# Mutating a minibinder against a SpoVT-AbrB domain protein

The target was a SpoVT-AbrB domain-containing protein from Bacillaceae.

Target sequence: MSSMVCETRTFNKSGTITLPYKWRQQFGLLPGRLAELIYRNNCLTIKQAVTESTHNKRYISEKGTVHIPKELRDEMGITHHSPYSIHINEKEKCFVIKTE

Starting binder: SSKRLSKEEQKYGLKQAQFYKRLLERGNADLADVKNWIKQIKDMLKNGDYSPEQKEQLEEFLRELRRAKRRYEREENQ

This is the structural model for those sequences.
């Protein structure tokens, strides 16, 4: 996996992640569209939704934010103030969220 | 680019709303979920071309979400 750290942050009370503008444009993660949220191997992948996919799909807001639902936050073991880092994978056109 | 929802996005949004309703009814939601679902349903109503029946269903669910929001906010303050 070819990735680099884009930013480090902490989860907010609303459970949202704002996707860096430059990269979300390149990855097709546009306002009004859907993102897939795939949690595997302690990494949350956020990528453009595929219509046949059974993975969790979430609306991308006007400001480029994606909400992480309670069920997924519980699985990830995150709460308000939990640290995370945003990584990008240009080859796979996705963001990878790591919680340590 | 336009914020209007495609027909596919409209269809998927309706499926998500039904799923959110089940999560809420089963107690698998919190205040953060409800706040974000409210935002999504409002955006759908603004940017989608739903039938009158679908619009009424979404508006009814929006009212349900607002009631849940108030309930959760009271619980958070206790």
């Amino acid at each position: 996996m070819s990735s680099m750290v884009c930013e480090t942050r902490t989860f907010n009370k609303s459970g949202t992640i704002t996707l860096p503008y430059k990269w979300r444009q390149q990855f097709g993660l546009l306002p009004g569209r859907l993102a897939e949220l795939i949690y595997r191997n302690n990494c949350l992948t956020i990528k453009q939704a595929v219509t046949e996919s059974t993975h969790n799909k979430r609306y991308i807001s006007e400001k480029g934010t994606v909400h992480i639902p309670k069920e997924l936050r519980d699985e990830m073991g995150i709460t308000h103030h939990s640290p995370y880092s945003i990584h990008i994978n240009e080859k796979e056109k996705c963001f990878v969220i790591k919680t340590e | 680019s336009s914020k209007r929802l495609s027909k596919e996005e409209q269809k998927y949004g309706l499926k998500q709303a039904q799923f959110y309703k089940r999560l809420l009814e089963r107690g698998n939601a919190d205040l953060a979920d409800v706040k974000n679902w409210i935002k999504q349903i409002k955006d759908m109503l603004k940017n989608g071309d739903y039938s009158p029946e679908q619009k009424e269903q979404l508006e009814e669910f929006l009212r349900e979400l607002r009631r849940a929001k108030r309930r959760y906010e009271r619980e958070e303050n206790q």

None of these binders was made or assayed, so every structure and outcome is a computed prediction.

## 1. N36A

The modelled interaction got stronger with N36A, and this mutant became the incumbent. With Asn36 in helix 2, the binder had no reliable placement on the target. With alanine it had one, and Ala36 rested against the target's His67. A small methyl group probably let the helix approach that ring more closely than a polar amide could.

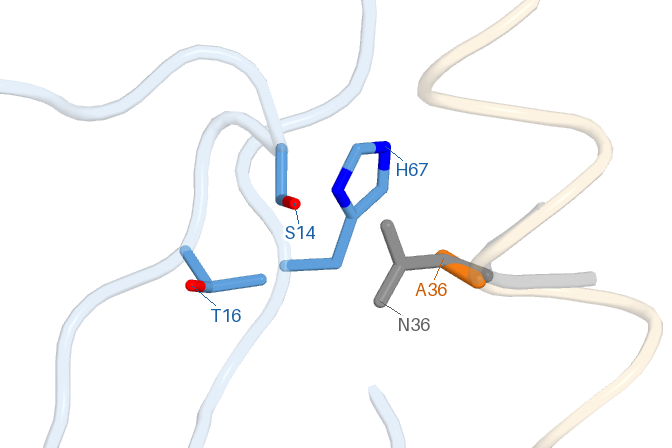
N36A beside the target's Ser14, Thr16 and His67, with the old side chain gray, the new one orange and target residues blue. The close-ups each come from a single predicted structure, whose polar contacts are dashed; a bond that most other predictions lack is treated as absent in the text.

## 2. Q16N and D43H

Pairing Q16N with D43H weakened predicted binding, so neither was kept. In the incumbent, Gln16 in helix 1 hydrogen-bonded to the target's backbone at Lys57. Asp43 in helix 2 hydrogen-bonded to the target's Tyr59, although it also sat near the like-charged Glu62. The mutant could not be placed with confidence. The shorter asparagine may have fallen short of the backbone, or histidine may have fitted poorly against Tyr59.

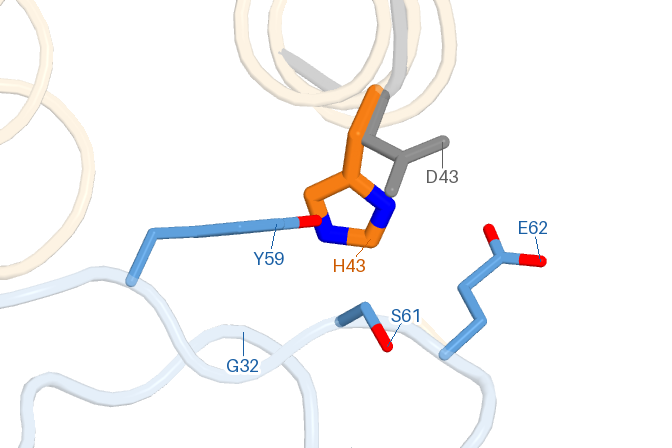
D43H laid onto the incumbent's pose, near the target's Gly32, Tyr59 and Glu62.

## 3. N28K

N28K made the design more likely to bind, by the model, and was carried forward. This binder loop residue only grazed the target's Lys70, whether as asparagine or lysine. Elsewhere, the binder's Tyr12 gained packing against the target's Lys57. A small shift in pose was possible, but the contacts at position 28 did not explain the gain.

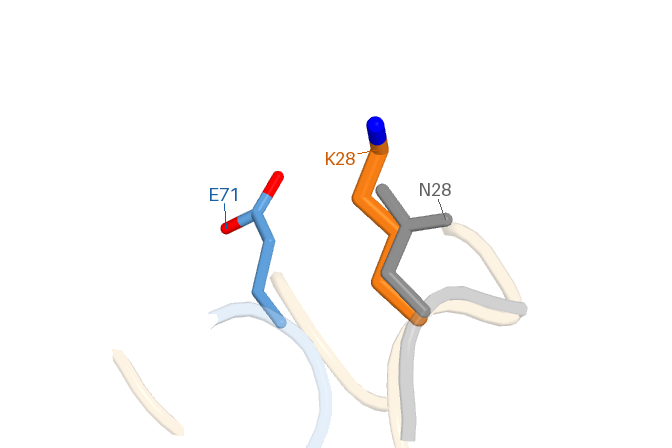
N28K with the target's Glu71.

## 4. L5Q and Y12M

With L5Q and Y12M together, predicted binding was stronger, and both joined the incumbent. The binder's Leu5, in a loop, had packed against the target's Gly32, which Gln5 hardly reached. In helix 1, Met12 kept the tyrosine's contact with the target's Leu34 but lost the one with Lys57. Flexible, nonpolar methionine may have suited the leucine better, though the contacts showed no clear gain and neither mutation was tried alone.

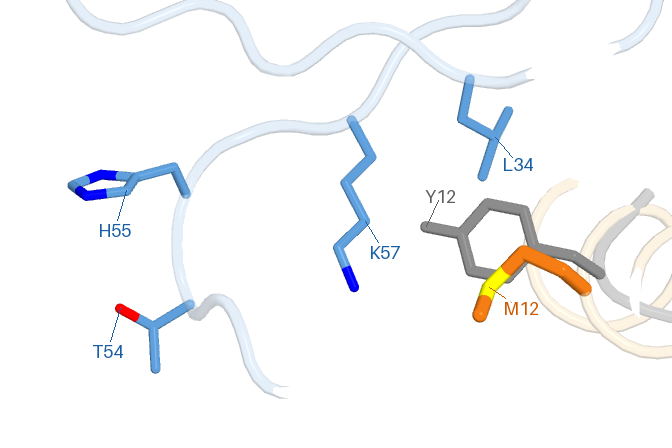
Y12M among the target's Leu34, Thr54, His55 and Lys57.

## 5. F19Y, D33I and K46M

The mutant carrying F19Y, D33I and K46M was far less likely to bind, by the model, and was dropped. It had no dependable pose. The binder's Asp33, in helix 2, had hydrogen-bonded to the target's His67 and Lys70 backbone and formed a salt bridge with its Arg73. Isoleucine could do none of this, making D33I the leading suspect. However, K46M also removed a salt bridge to the target's Glu62, and F19Y altered a residue in faint contact with its Arg58.

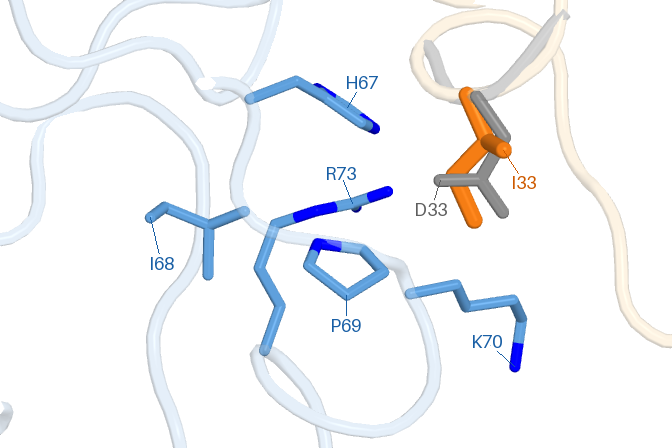
D33I superimposed on the incumbent's pose, with the target's His67, Lys70 and Arg73.

## 6. D43Y

D43Y weakened the modelled interaction, leaving the incumbent in place. The new ring lay against the target's Gly32 and Tyr59, and the binder's Gln16 gained packing with the target's Lys57. The aspartate's hydrogen bond to Tyr59 disappeared, however, as did the salt bridge from the binder's Lys46 to the target's Glu62. These losses apparently outweighed both the new packing and the relief of charge repulsion.

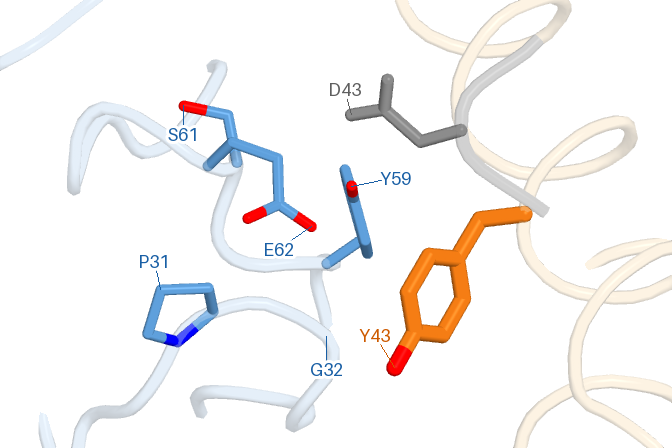
D43Y beside the target's Gly32, Tyr59 and Glu62.

## 7. L23S

Predicted binding was essentially unchanged by L23S, which was not adopted. Leucine and serine at this helix 1 position both merely brushed the target's Glu71, so side-chain size probably mattered little. The binder's Lys28 and Asp33 gained packing with the target's Glu71 and Pro69, respectively, perhaps offsetting the loss of the binder's Lys46 salt bridge.

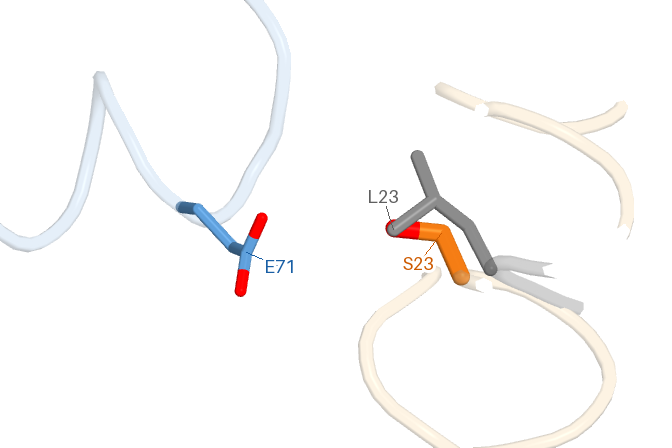
L23S with the target's Glu71.

## 8. E9R

E9R left the modelled interaction about as strong as before, and the incumbent stayed. Glu9 in helix 1 had formed a salt bridge with the target's Arg33, whereas Arg9 put two positive charges close together. The contacts alone would have suggested a penalty. The pair may have contributed little, as is common for salt bridges exposed to water.

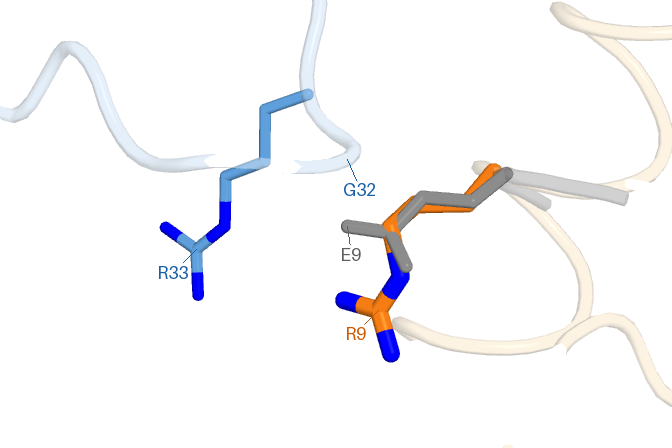
E9R next to the target's Gly32 and Arg33.

## 9. A32V, D33P and N47L

Combining A32V, D33P and N47L made predicted binding much weaker, and all three were discarded. No trustworthy pose remained. In helix 2, Ala32 had rested on the target's Ser14, and Asn47 had only skimmed its Glu62. Proline at binder position 33 could not replace the aspartate's hydrogen bonds or salt bridge. As in mutant 5, losing Asp33 was a plausible cause, but other mutations came with it.

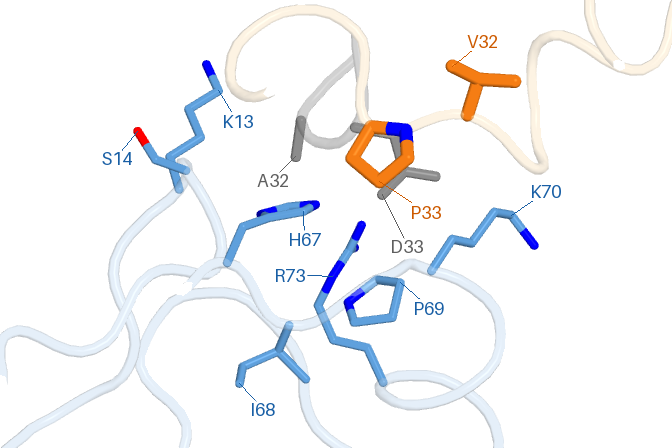
D33P and A32V laid onto the incumbent's pose, near the target's Ser14, His67, Lys70 and Arg73.

## 10. D43E

By the model, D43E left the design less likely to bind, so it was rejected. Glu43 packed against the target's Ser61 and Glu62 and lost the aspartate's contacts with its Tyr59. The extra methylene seemingly carried the carboxylate away from its hydrogen-bond partner while leaving it beside a repelling charge.

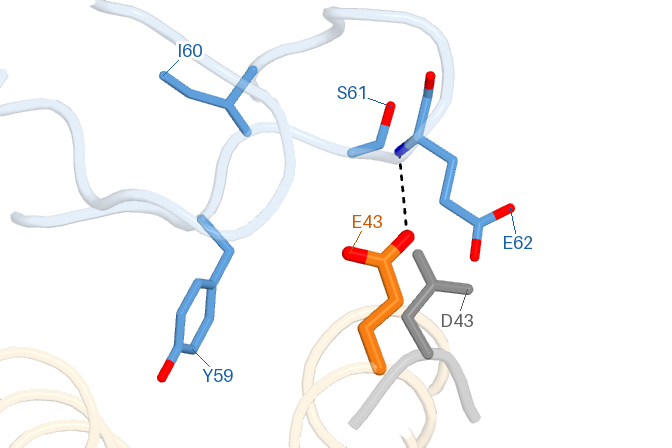
D43E alongside the target's Tyr59, Ser61 and Glu62.

## 11. A32P and D43Y

A32P with D43Y gave weaker predicted binding, and the incumbent stood. The binder's Pro32 met the target's Ser14 just as alanine had. Tyr43 repeated the trade seen in mutant 6, reaching the target's Gly32 while the hydrogen bond to its Tyr59 and the salt bridge to its Glu62 were lost. New contacts from the binder's Gln16 and Tyr20 to the target's Lys57–Arg58 stretch apparently did not compensate.

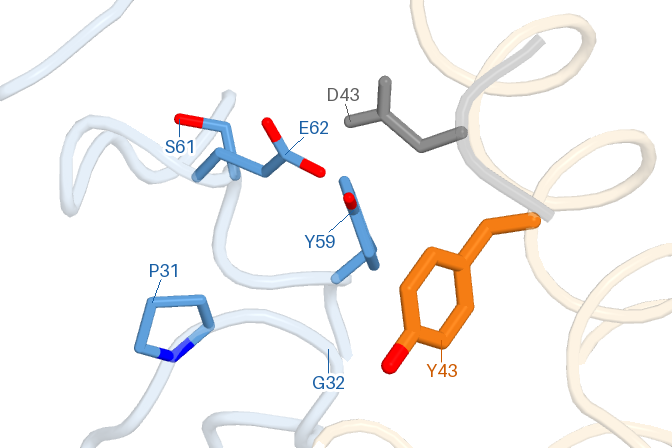
D43Y with the target's Pro31, Gly32, Tyr59 and Glu62.

## 12. K39R

K39R made no appreciable difference to predicted binding and was not retained. Lys39 in helix 2 had no lasting contact with the target, and Arg39 only just reached the target's Ser61. Exchanging one long, positive side chain for another at the edge of the interface presumably changed little.

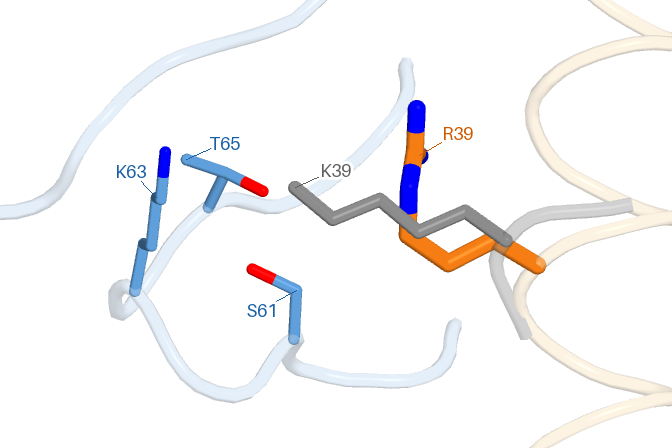
K39R near the target's Ser61, Lys63 and Thr65.

## 13. D30Y

The modelled interaction got far weaker with D30Y, which was set aside. Asp30, in the binder loop before helix 2, had packed against the target's Lys70 and formed a salt bridge with its Arg73. This single mutation was enough to leave the binder without a reliable placement. The positive patch probably needed a compact acid, although the bulk of tyrosine could also have interfered.

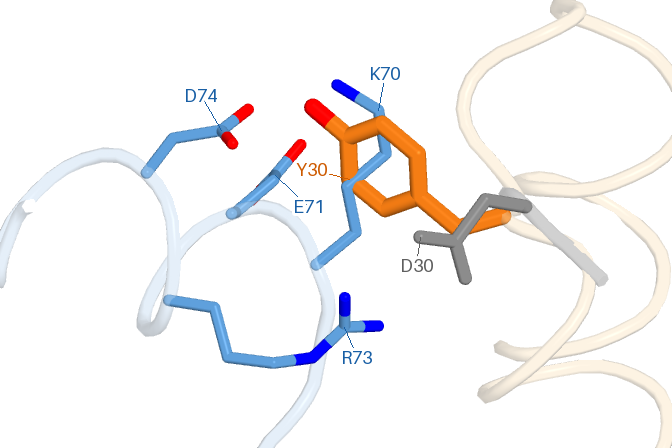
D30Y overlaid on the incumbent's pose, with the target's Lys70, Glu71, Arg73 and Asp74.

## 14. Q40D

Q40D strengthened predicted binding and gave a new incumbent. Asp40 in helix 2 kept the glutamine's packing against the target's Tyr59 and added a salt bridge to its Arg58, a likely source of the gain. Helix 1 also engaged further: Met12 reached the target's Val50, Gln16 packed against the target's Lys57, and Tyr20 hydrogen-bonded to that lysine's backbone. Meanwhile, the binder's Asp43 lost both its hold on Tyr59 and its proximity to the target's Glu62.

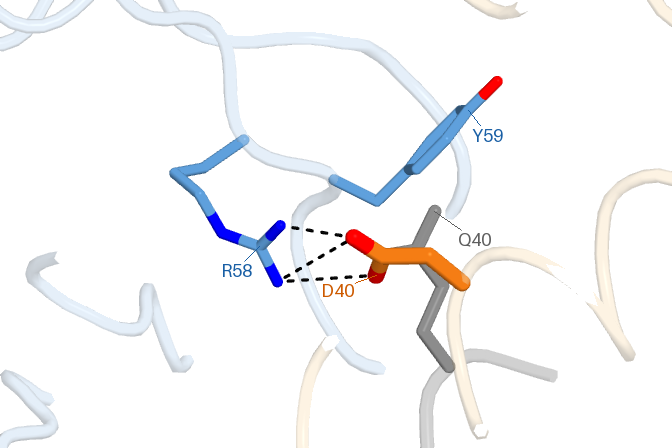
Q40D beside the target's Arg58 and Tyr59.

## 15. A32P, D43Y and P52G

With A32P, D43Y and P52G, the modelled interaction got stronger, and all three were kept. The binder's Pro32 preserved the contact with the target's Ser14, and position 52 in helix 3 made no steady contact before or after. Tyr43 replaced a now idle aspartate, packing against the target's Gly32 and Tyr59 and hydrogen-bonding to the Gly32 backbone.

A32P and D43Y had weakened predicted binding in mutant 11. One reading was that, after Q40D, tyrosine no longer displaced a useful hydrogen bond. P52G was also new, however, so an indirect effect of that mutation could not be excluded.

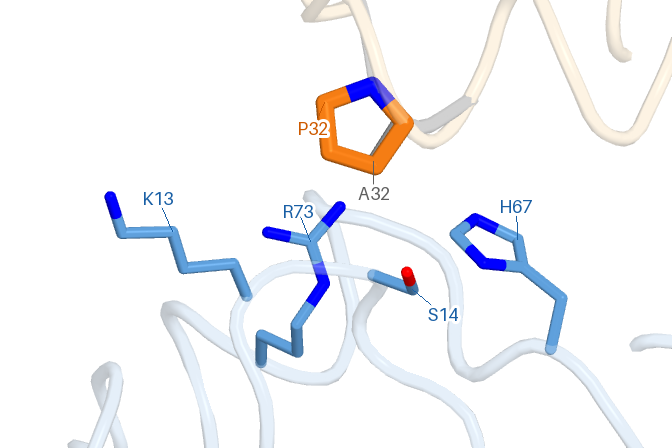
A32P among the target's Lys13, Ser14, His67 and Arg73.

## 16. L24F, A36F and W37Y

L24F, A36F and W37Y together made the design much less likely to bind, by the model, and were not kept. Position 24 in helix 1 stayed out of steady contact. In helix 2, Phe36 packed against the target's Thr16 and His67, Tyr37 settled against an Arg58 on the target that tryptophan had scarcely touched, and Asp33 gained packing with the same histidine.

These added contacts did not explain the drop. Phenylalanine may have crowded a site where alanine had already outperformed asparagine, or the other two mutations may have disturbed the binder's own packing.

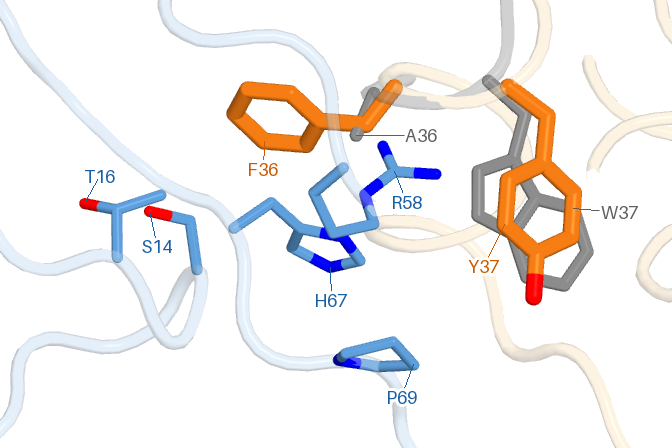
A36F and W37Y with the target's Thr16, Arg58, His67 and Pro69.

## The resulting design

Mutant 15 was the best overall, with a confidently modelled interface and far stronger predicted binding than the start. It carried L5Q, Y12M, N28K, A32P, N36A, Q40D, D43Y and P52G.

Final binder: SSKRQSKEEQKMGLKQAQFYKRLLERGKADLPDVKAWIKDIKYMLKNGDYSGEQKEQLEEFLRELRRAKRRYEREENQ

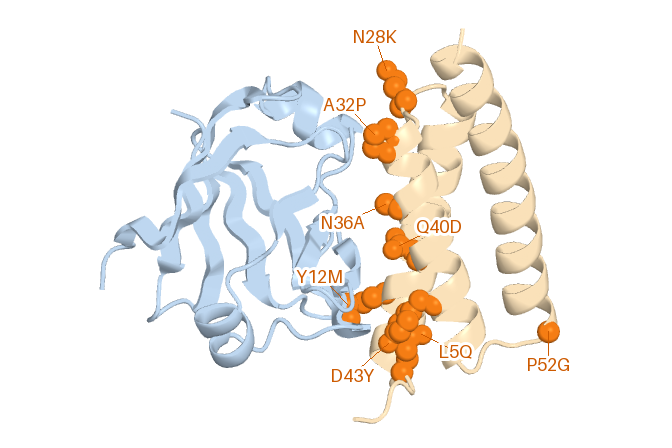
The whole final complex, with the target pale blue, the binder pale orange and side chains that differ from the start as orange spheres.

## What this target wants from a binder

The predictions favored short acidic side chains facing the target's arginines: Asp30 and Asp33 at its Lys70–Arg73 patch, and Asp40 at its Arg58. Between them, they favored a small residue, Ala36, against the target's His67, and accepted alanine or proline at binder position 32.

Along helix 1, the favored design placed nonpolar Met12 against the target's Leu34 and Val50, while Gln16 and Tyr20 hydrogen-bonded to the target's Lys57 backbone. Binder position 43 seemed to depend on context. Aspartate did best while it bonded to the target's Tyr59, and tyrosine was favored only alongside Asp40, Pro32 and Gly52.

The predictions argued against replacing Asp30 with a bulky neutral residue and, less directly, against removing Asp33 or enlarging Ala36. The mutations tried at binder positions 9, 23 and 39 made little predicted difference.